Designing a minibinder against a yeast sirtuin-type deacetylase

A loop tryptophan, touched by several binder side chains at once, marks this site on a sirtuin-type deacetylase domain protein from Saccharomycetales. The binder is a helical miniprotein of 94 residues. Every structure and outcome here is computed, and none is measured.

Target sequence: MSNSEEDEKQLRSFQRYLLQAERVLCIVGAGLSQSSGIPTYQLQRGSWKGYTSLDLATPEAFQANPGLVWLFYSNRRYIAMRAKPNRGHYALAELSRRMSERNRNALVVTQNVDGLHRRADQPEEKLCELHGSLFDLRCTSFFCTFKGSNTRDLFLTAKLREHTPRDAGVKRRYKAELQDSKRAKTGPSGSILTTSHEHDESLSSSDFDPLPHLDEETLPHCPKCHEGLLRPGVVWFGEPLPLLQMDKVDTFFAAGNKDNTSHSDLVLVIGTSGKVWPAMGYVERCRQNGGRIAIFNTKIDDKDALRQDKSCWAFEGEAAYWLPRALEPIIGHNLGSTMRR

Starting binder: MKITAEEYVKFMKVFNSVTKELFSGENEEESLEAAKKKYGAKSPEELNLILLGQVIKSSKELGLTKEQIDELLYKSVGYTVDRAEEELKELRKK

The predicted pose of the binder on its target:
């Protein structure tokens, strides 16, 4: 009857299996980053200055207007840098370390680009960033192979600093752009995107606030060749997923198939429903190998059905709450001292 | 079977392009509902299978063989071409 008693039953059952698990795959979606204060996408995907991620997260958009694309990513970098890893991130990092000490394997595969796993000291060899990172940089020059990371600089250039709002500045800049749109009715009329933030019916007029034009020379340039424009190291729509990252996942699954035994494989589905690609595919691969699934998400519509399945567990609530508790038999109690770093 | 980097890149470009709305996952519920409406799917399971069908079709158009697609699809999401087609057929009989 009590949800608390059922949660404890789930927890104990999960922990018994976890202690025997040889390989743990952790699939992380946006829900874990949301617990760290990263806004769910509305700012980053559908309502940033009237653009969507589909508009800007493409090679074509970067070729046509690299300044606009860099403003988009400068804002995302700023938001991500203001966030902090939560107890879920630290719990997963410690799981990877403790499993390695036991000659076992825990691999974290994240859809997020915010760099929070790295800031929680997730071992690099146990981290697959499917979509890259906001803080990775690549040279776009044809002959240059520069790839780097920059987590030290809040803004990569003076012009990006000037045009990227800070804290309350995000809201002030948004308001000022709306007011400028009303004053500058003779501005660039070719911009047909509306500001479709939360409630923009009052903004259905054709008035648009002009965005700053950033000359290419004011954008980040390659420190190796000194000429090439840098791009964000994220995977854009229409680009392949990173080969080396996908090899980590393939290696994870291949290691257990040699002797045809049902090793205690385990997939943790964290901050996503597990009902869409790629998470659903990893769940299917795990089930085909006789492994089990644990779902950690704030909303789990089929929780009761999953809890009746002996190969599944469901932990509804904040992953930052559940992960330290569920992983405790492997990671211990002492995440607080690690998190102070 | 050996998959070249070029074949992997072709497949993954198709995969990312076809599933782009789902990989925008910051508000999974809204993205999923929109995609279900766009593709006429009644469930996430049906939607995923429809999208796999599109990945398979586009990969063949780019010149990948069924065997290459089988391997790449299985490594990515745990499905073969035949399994994806059979499961969609069975699901739509319900």
């Amino acid at each position: 009857m009590s949800n608390s008693e059922e949660d404890e039953k789930q927890l104990r059952s999960f922990q018994r299996y976890l202690l025997q698990a040889e390989r743990v795959l952790c699939i992380v979606g946006a829900g874990l980053s949301q617990s760290s204060g990263i806004p769910t996408y509305q700012l980053q995907r559908g309502s940033w200055k009237g653009y969507t991620s589909l508009d800007l997260a493409t090679p074509e958009a970067f070729q046509a207007n690299p300044g606009l694309v860099w403003l988009f990513y400068s804002n995302r970098r700023y938001i991500a840098m203001r966030a902090k890893p939560n107890r879920g991130h630290y719990a997963l990092a410690e799981l990877s370390r403790r499993m390695s000490e036991r000659n076992r394997n825990a691999l974290v595969v994240t859809q997020n680009v915010d760099g929070l796993h790295r800031r929680a000291d997730q071992p690099e060899e146990k981290l697959c960033e499917l979509h890259g990172s906001l803080f990775d940089l690549r040279c776009t020059s044809f002959f240059c192979t520069f790839k780097g990371s920059n987590t030290r600089d809040l803004f990569l250039t003076a012009k990006l600093r000037e045009h990227t709002p800070r804290d309350a500045g995000v809201k002030r800049r948004y308001k000022a752009e709306l007011q400028d749109s009303k004053r500058a009715k003779t501005g660039p009329s070719g911009s047909i995107l509306t500001t479709s933030h939360e409630h923009d019916e009052s903004l259905s007029s054709s008035d648009f606030d002009p965005l700053p034009h950033l000359d290419e020379e004011t954008l980040p340039h390659c420190p190796k060749c000194h000429e090439g424009l840098l791009r964000p190291g994220v995977v854009w729509f229409g680009e392949p997923l990173p080969l080396l990252q996908m090899d980590k996942v393939d290696t994870f699954f291949a290691a257990g198939n040699k002797d045809n035994t049902s090793h205690s494989d385990l997939v943790l589905v964290i901050g996503t429903s597990g009902k869409v690609w790629p998470a659903m595919g990893y769940v299917e691969r795990c089930r085909q190998n006789g492994g089990r699934i644990a779902i950690f998400n704030t909303k789990i519509d089929d929780k009761d059905a999953l809890r009746q399945d002996k190969s599944c567990w469901a932990f509804e609530g904040e992953a930052a709450y559940w992960l330290p508790r569920a992983l405790e038999p492997i990671i211990g109690h002492n995440l607080g001292s690690t998190m102070r770093r | 079977m050996k998959i070249t980097a070029e074949e992997y890149v072709k497949f993954m470009k198709v995969f990312n392009s076809v599933t782009k709305e789902l990989f925008s996952g910051e508000n999974e519920e809204e993205s999923l509902e929109a995609a279900k409406k766009k593709y006429g799917a009644k469930s996430p399971e049906e939607l995923n299978l429809i999208l796999l069908g599109q990945v398979i079709k586009s990969s063949k158009e780019l010149g990948l063989t069924k065997e290459q697609i089988d391997e790449l699809l299985y490594k990515s999401v745990g499905y073969t071409v035949d399994r994806a087609e059979e499961e969609l057929k069975e699901l739509r009989k319900k």

Each trial makes one or more replacements in the incumbent, the best binder so far, and is compared with it.

1. What does E28→L do in binder helix 2? It is expected to reduce affinity sharply, and the starting design stays. E28 hydrogen-bonds to target T272 and S273, including the S273 backbone, and rests against target V276. Leucine's side chain cannot form such bonds, which may be why the variant has no reliable placement on the target.

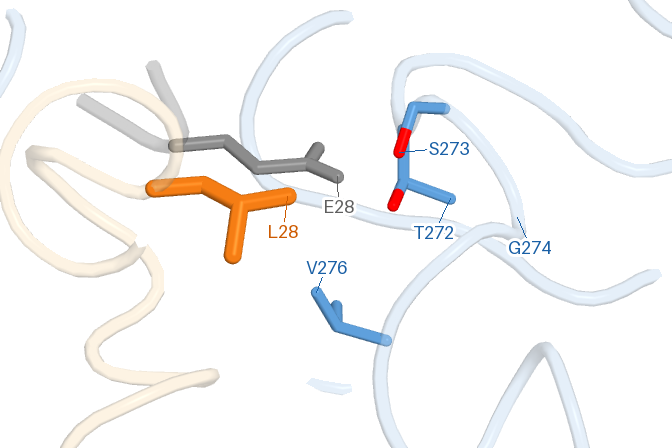
E28→L is overlaid on the earlier pose, with the old side chain gray, the new one orange and target T272, S273 and V276 blue. Throughout, dashed lines are the polar contacts of just the one model drawn; some don't hold up in repeat predictions, and the text doesn't count them.

2. How does N48→Q fare in helix 3? It ranks lower and is dropped. N48 hydrogen-bonds to the target's K275 backbone and W277, and lies against W277 and M280. The variant's binding mode is uncertain. Glutamine carries the same amide one carbon farther out, so reach probably matters here.

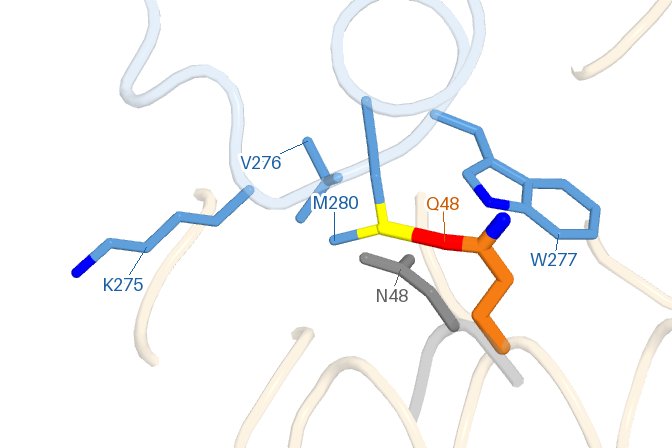
N48→Q is shown with target K275, V276, W277 and M280.

3. What follows from S24→D, in the loop after helix 1? The replacement is predicted to be neutral and is not kept. Serine has no consistent target contact, and aspartate only grazes target F237, so the added charge apparently has little to act on.

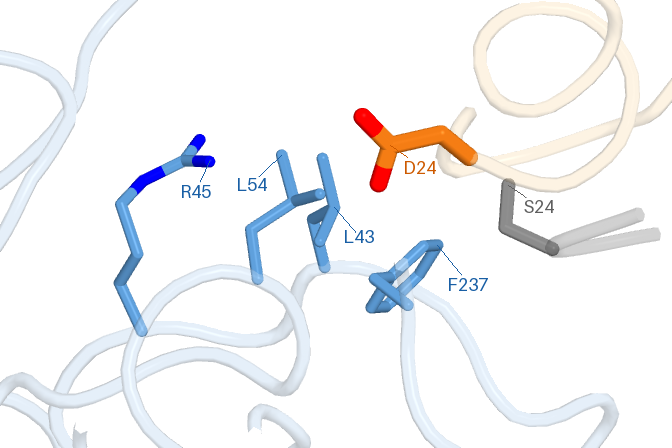
S24→D appears with target L43, R45, L54 and F237.

4. How does S17→E + E29→T compare? The pair is predicted to boost binding and gives a new incumbent. Position 17, in helix 1, has no lasting target contact before or after. In helix 2, threonine gives up the salt bridge from E29 to target K299, and elsewhere binder Y79 leaves target W277. These contacts do not explain the gain, and neither replacement can be credited alone.

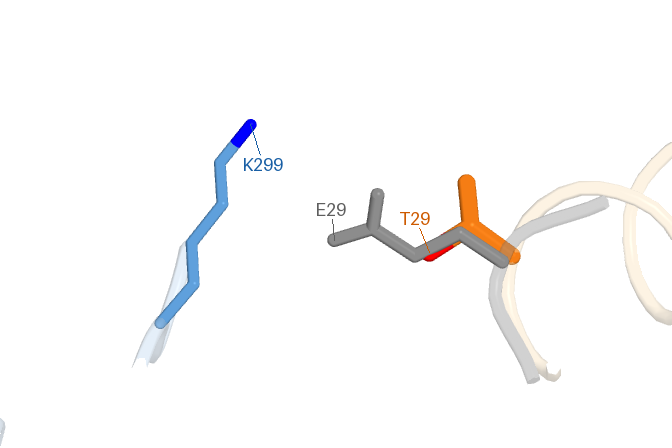
E29→T is drawn with target K299.

5. What is the effect of N48→E? It is computed to be strongly unfavorable and is discarded. In this incumbent, N48 hydrogen-bonds to the backbone of target K275, whereas the variant cannot be positioned with confidence. Glutamate is longer, charged and unable to donate a side-chain hydrogen bond, a likely mismatch for a backbone carbonyl.

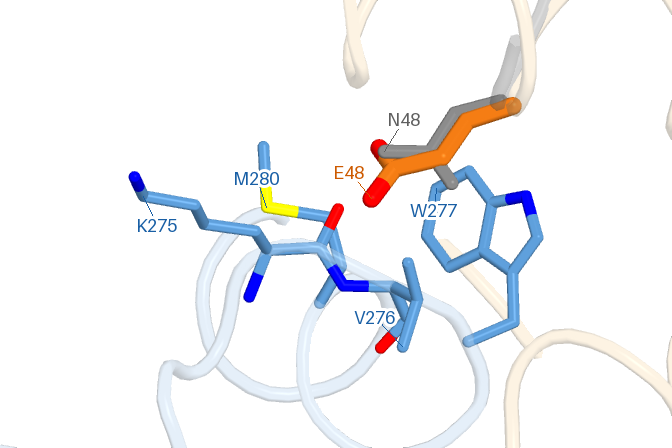
N48→E is overlaid on the earlier pose beside target K275, W277 and M280.

6. How does E28→L behave in the current incumbent? It ranks far lower and is rejected. The glutamate still hydrogen-bonds to target T272 and S273, and with leucine no dependable complex emerges. The replacements at 17 and 29 do not seem to relieve the need for a polar group here.

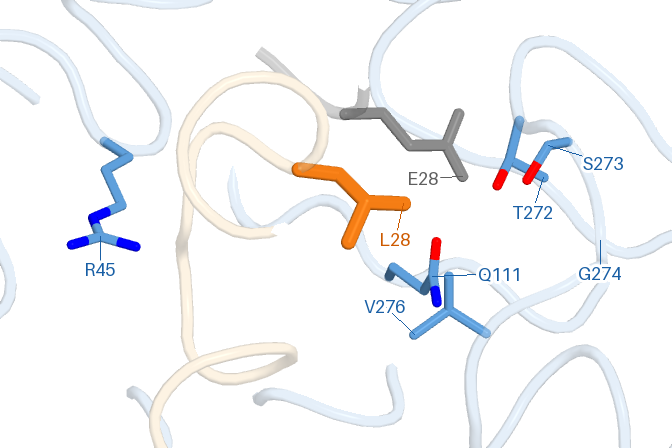
E28→L is shown among target R45, Q111, T272, S273 and V276.

7. What happens with Y74→K in helix 4? It is predicted to diminish binding, so tyrosine stays. Y74 hydrogen-bonds to target Q288, while lysine merely brushes target R285. The missing bond and the approach of two positive charges could both contribute.

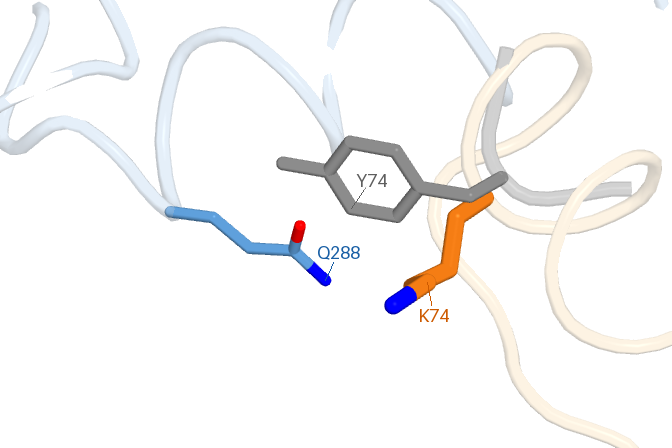
Y74→K appears with target Q288.

8. Where does L32→I + V77→G rank? It ranks higher, and both replacements are carried forward. In helix 2, isoleucine sits against target V276 as leucine does. In the loop after helix 4, valine's packing with target W277 and G281 gives way to glancing contacts with those residues and target E284 and R285. Binder Y79 returns to W277, binder K20 meets target L54, and binder Y8 gains a hydrogen bond to the target's L241 backbone. Glycine may let the loop settle differently, but its share cannot be separated from isoleucine's.

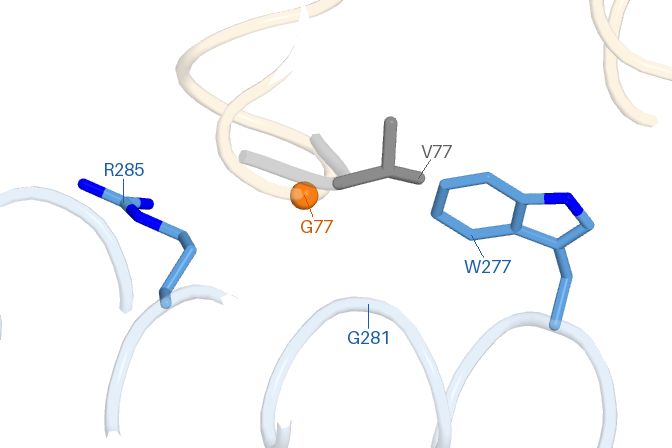
V77→G is drawn with target W277, G281 and R285.

9. What comes of E28→Q + N48→V? Together they are predicted to be highly deleterious, and neither is kept. In the incumbent, E28 bonds to target T272 and S273, and N48 to the backbone of target K275 and W277. The variant lacks a trustworthy placement. Losing the charge at 28, the amide at 48, or both could be responsible.

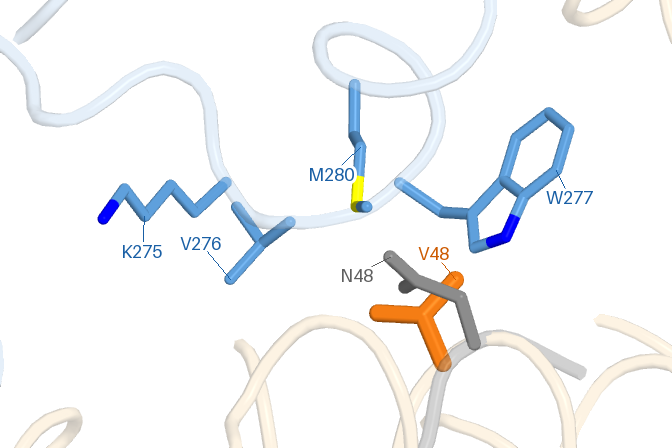
N48→V is shown with target K275, V276, W277 and M280.

10. What does R83→D do in helix 5? It is expected to reduce affinity, leaving the incumbent in place. Arginine's salt bridge to target E284 disappears, and aspartate, short and of the same charge as E284, finds no steady partner. Hydrogen bonds from binder Y8, N48 and K75 to target L241, W277 and R285, respectively, also go, suggesting a wider shift.

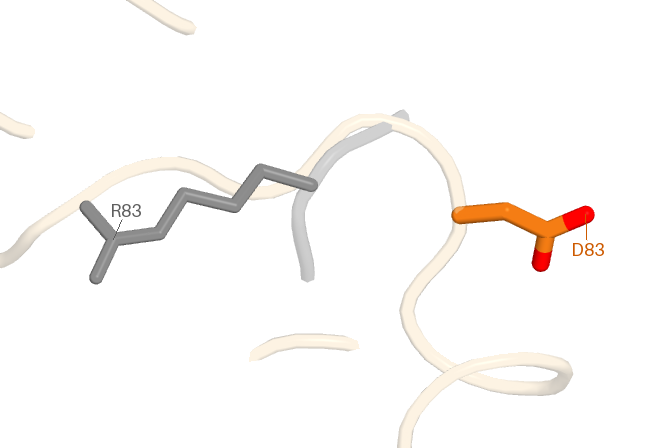
R83→D is shown with the old binder overlaid on the new pose.

11. And what of R83→K? This one is predicted to be neutral, and arginine remains. Lysine preserves the salt bridge to target E284. Set beside the aspartate result, that suggests positive charge matters more here than arginine's particular shape.

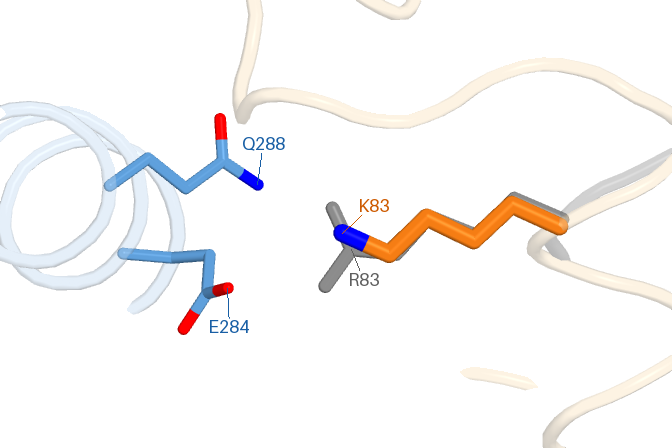
R83→K appears with target E284 and Q288.

12. How does F15→V fare in helix 1? It is computed to be unfavorable and is set aside. Both side chains touch target W277, but with valine, binder N48 and Y79 stop packing against that ring, and binder E28 loses a hydrogen bond to target S273. New contacts from binder L22, E28 and S31 to target Y41 apparently do not compensate. The larger phenyl ring may help organize the packing around the tryptophan.

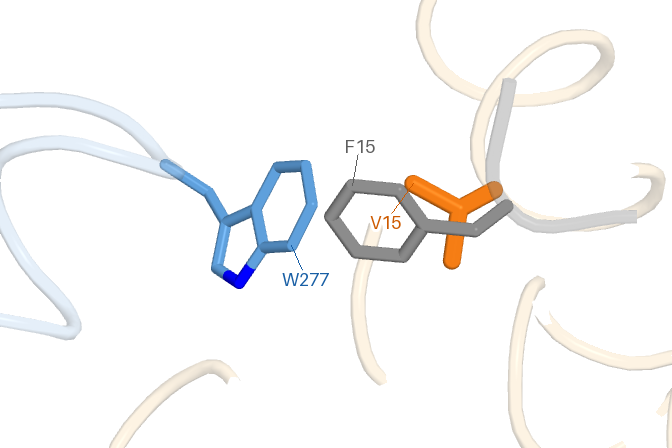
F15→V is drawn with target W277.

13. With I32 and G77 in the binder, what does E28→L do? It is predicted to diminish binding greatly, so glutamate is retained. The incumbent's hydrogen bonds to target T272 and S273 are unavailable to a hydrocarbon side chain, which plausibly explains why the variant's position is again unresolved.

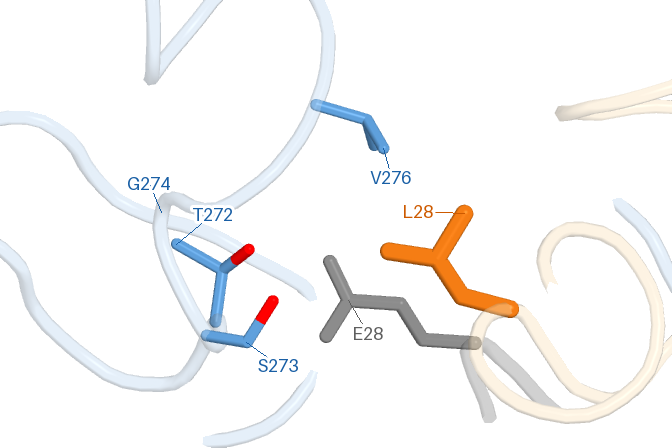
E28→L is overlaid on the earlier pose near target T272, S273 and V276.

14. How does E28→D + Y79→L compare? The pair ranks far lower and is dropped. No convincing complex is modelled. Aspartate keeps the charge but may fall short of target T272 and S273, while leucine removes the aromatic ring that loop residue Y79 lays against target W277. Either replacement could account for the loss.

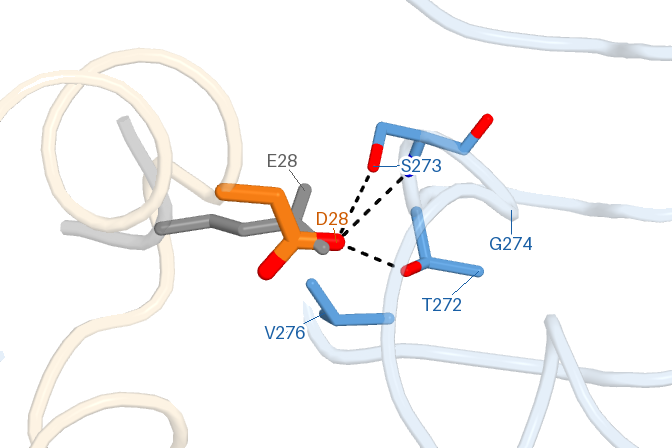
E28→D is shown with target T272, S273, G274 and V276.

15. What results from E26→M + N48→Y? The combination is computed to be very unfavorable, and the incumbent stands. Binder loop residue E26 only skims target Y41 and G46, whereas N48 bonds to the target backbone and fits against V276, W277 and M280. The variant has no clear binding mode. Crowding by tyrosine is a plausible cause, though methionine's part is unknown.

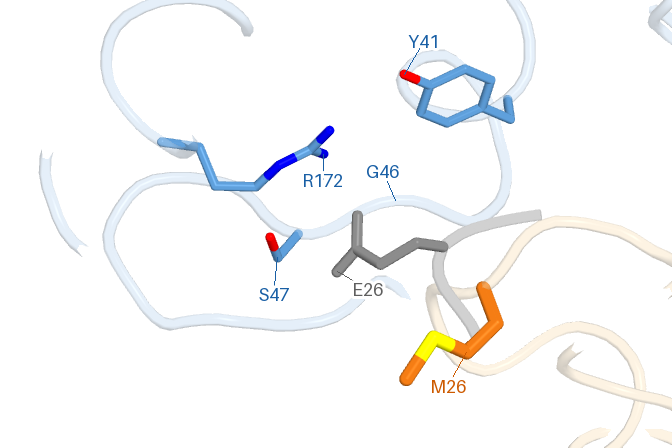
E26→M is overlaid on the earlier pose with target Y41, G46, S47 and R172.

16. What is the effect of A34→L in helix 2? It is expected to enhance affinity, and the variant becomes the incumbent. Neither side chain touches the target consistently. In the preceding binder loop, however, G25 gains a backbone-to-backbone hydrogen bond with target R45, and E26 a salt bridge to the same arginine. The benefit may be indirect, with leucine altering how helix and loop sit.

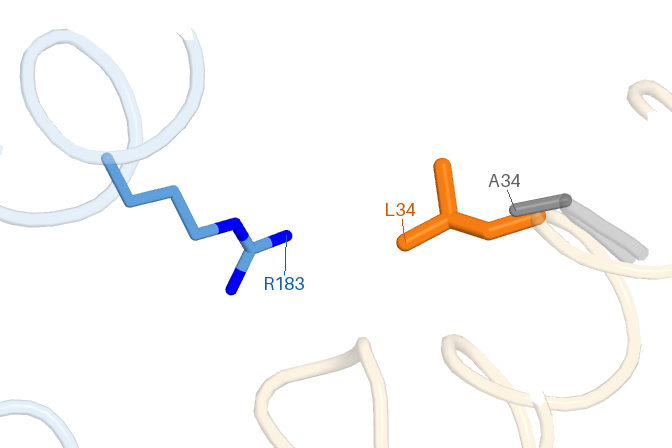
A34→L appears with target R183.

17. How does E28→I fare? It is predicted to be severely deleterious and is not adopted. E28 still hydrogen-bonds to target T272 and S273, and the variant cannot be placed reliably. Isoleucine behaves like leucine despite its different branching, which points to the missing carboxylate.

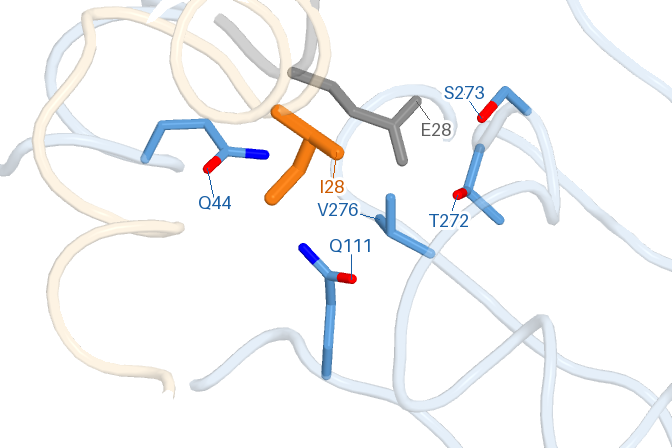
E28→I is overlaid on the earlier pose among target Q44, Q111, T272, S273 and V276.

The best design overall comes from trial 16. It carries S17→E + E29→T + L32→I + A34→L + V77→G and ranks far higher than the start, with a confidently predicted interface.

Final binder: MKITAEEYVKFMKVFNEVTKELFSGENETESIELAKKKYGAKSPEELNLILLGQVIKSSKELGLTKEQIDELLYKSGGYTVDRAEEELKELRKK

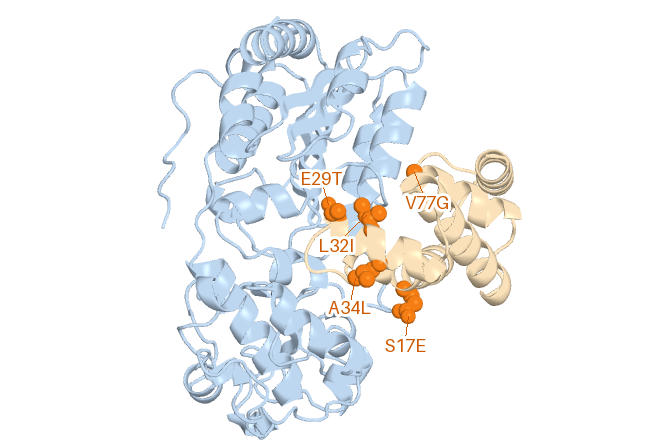
The final complex shows the target in pale blue and the binder in pale orange, with side chains that differ from the start as orange spheres.

The predictions favor a binder that meets the target's T272–W277 loop with well-fitted polar groups: glutamate at 28 for T272 and S273, and asparagine at 48 for the K275 and W277 backbone. They also favor hydrophobic cover for target V276 and W277, supplied by binder F15, L22, I32, L52 and Y79, with phenylalanine preferred to valine at 15. Position 83 needs arginine or lysine opposite target E284. Binder Y8, V9, M12, K13 and N16 line the target stretch from W236 to M246, though no trial tests them.

The replacements to avoid are aliphatic side chains at 28, longer ones at 48, an acid at 83 and lysine in place of tyrosine at 74. The favored variants leave E28 and N48 intact and alter the positions around them, some of which have no steady contact with the target.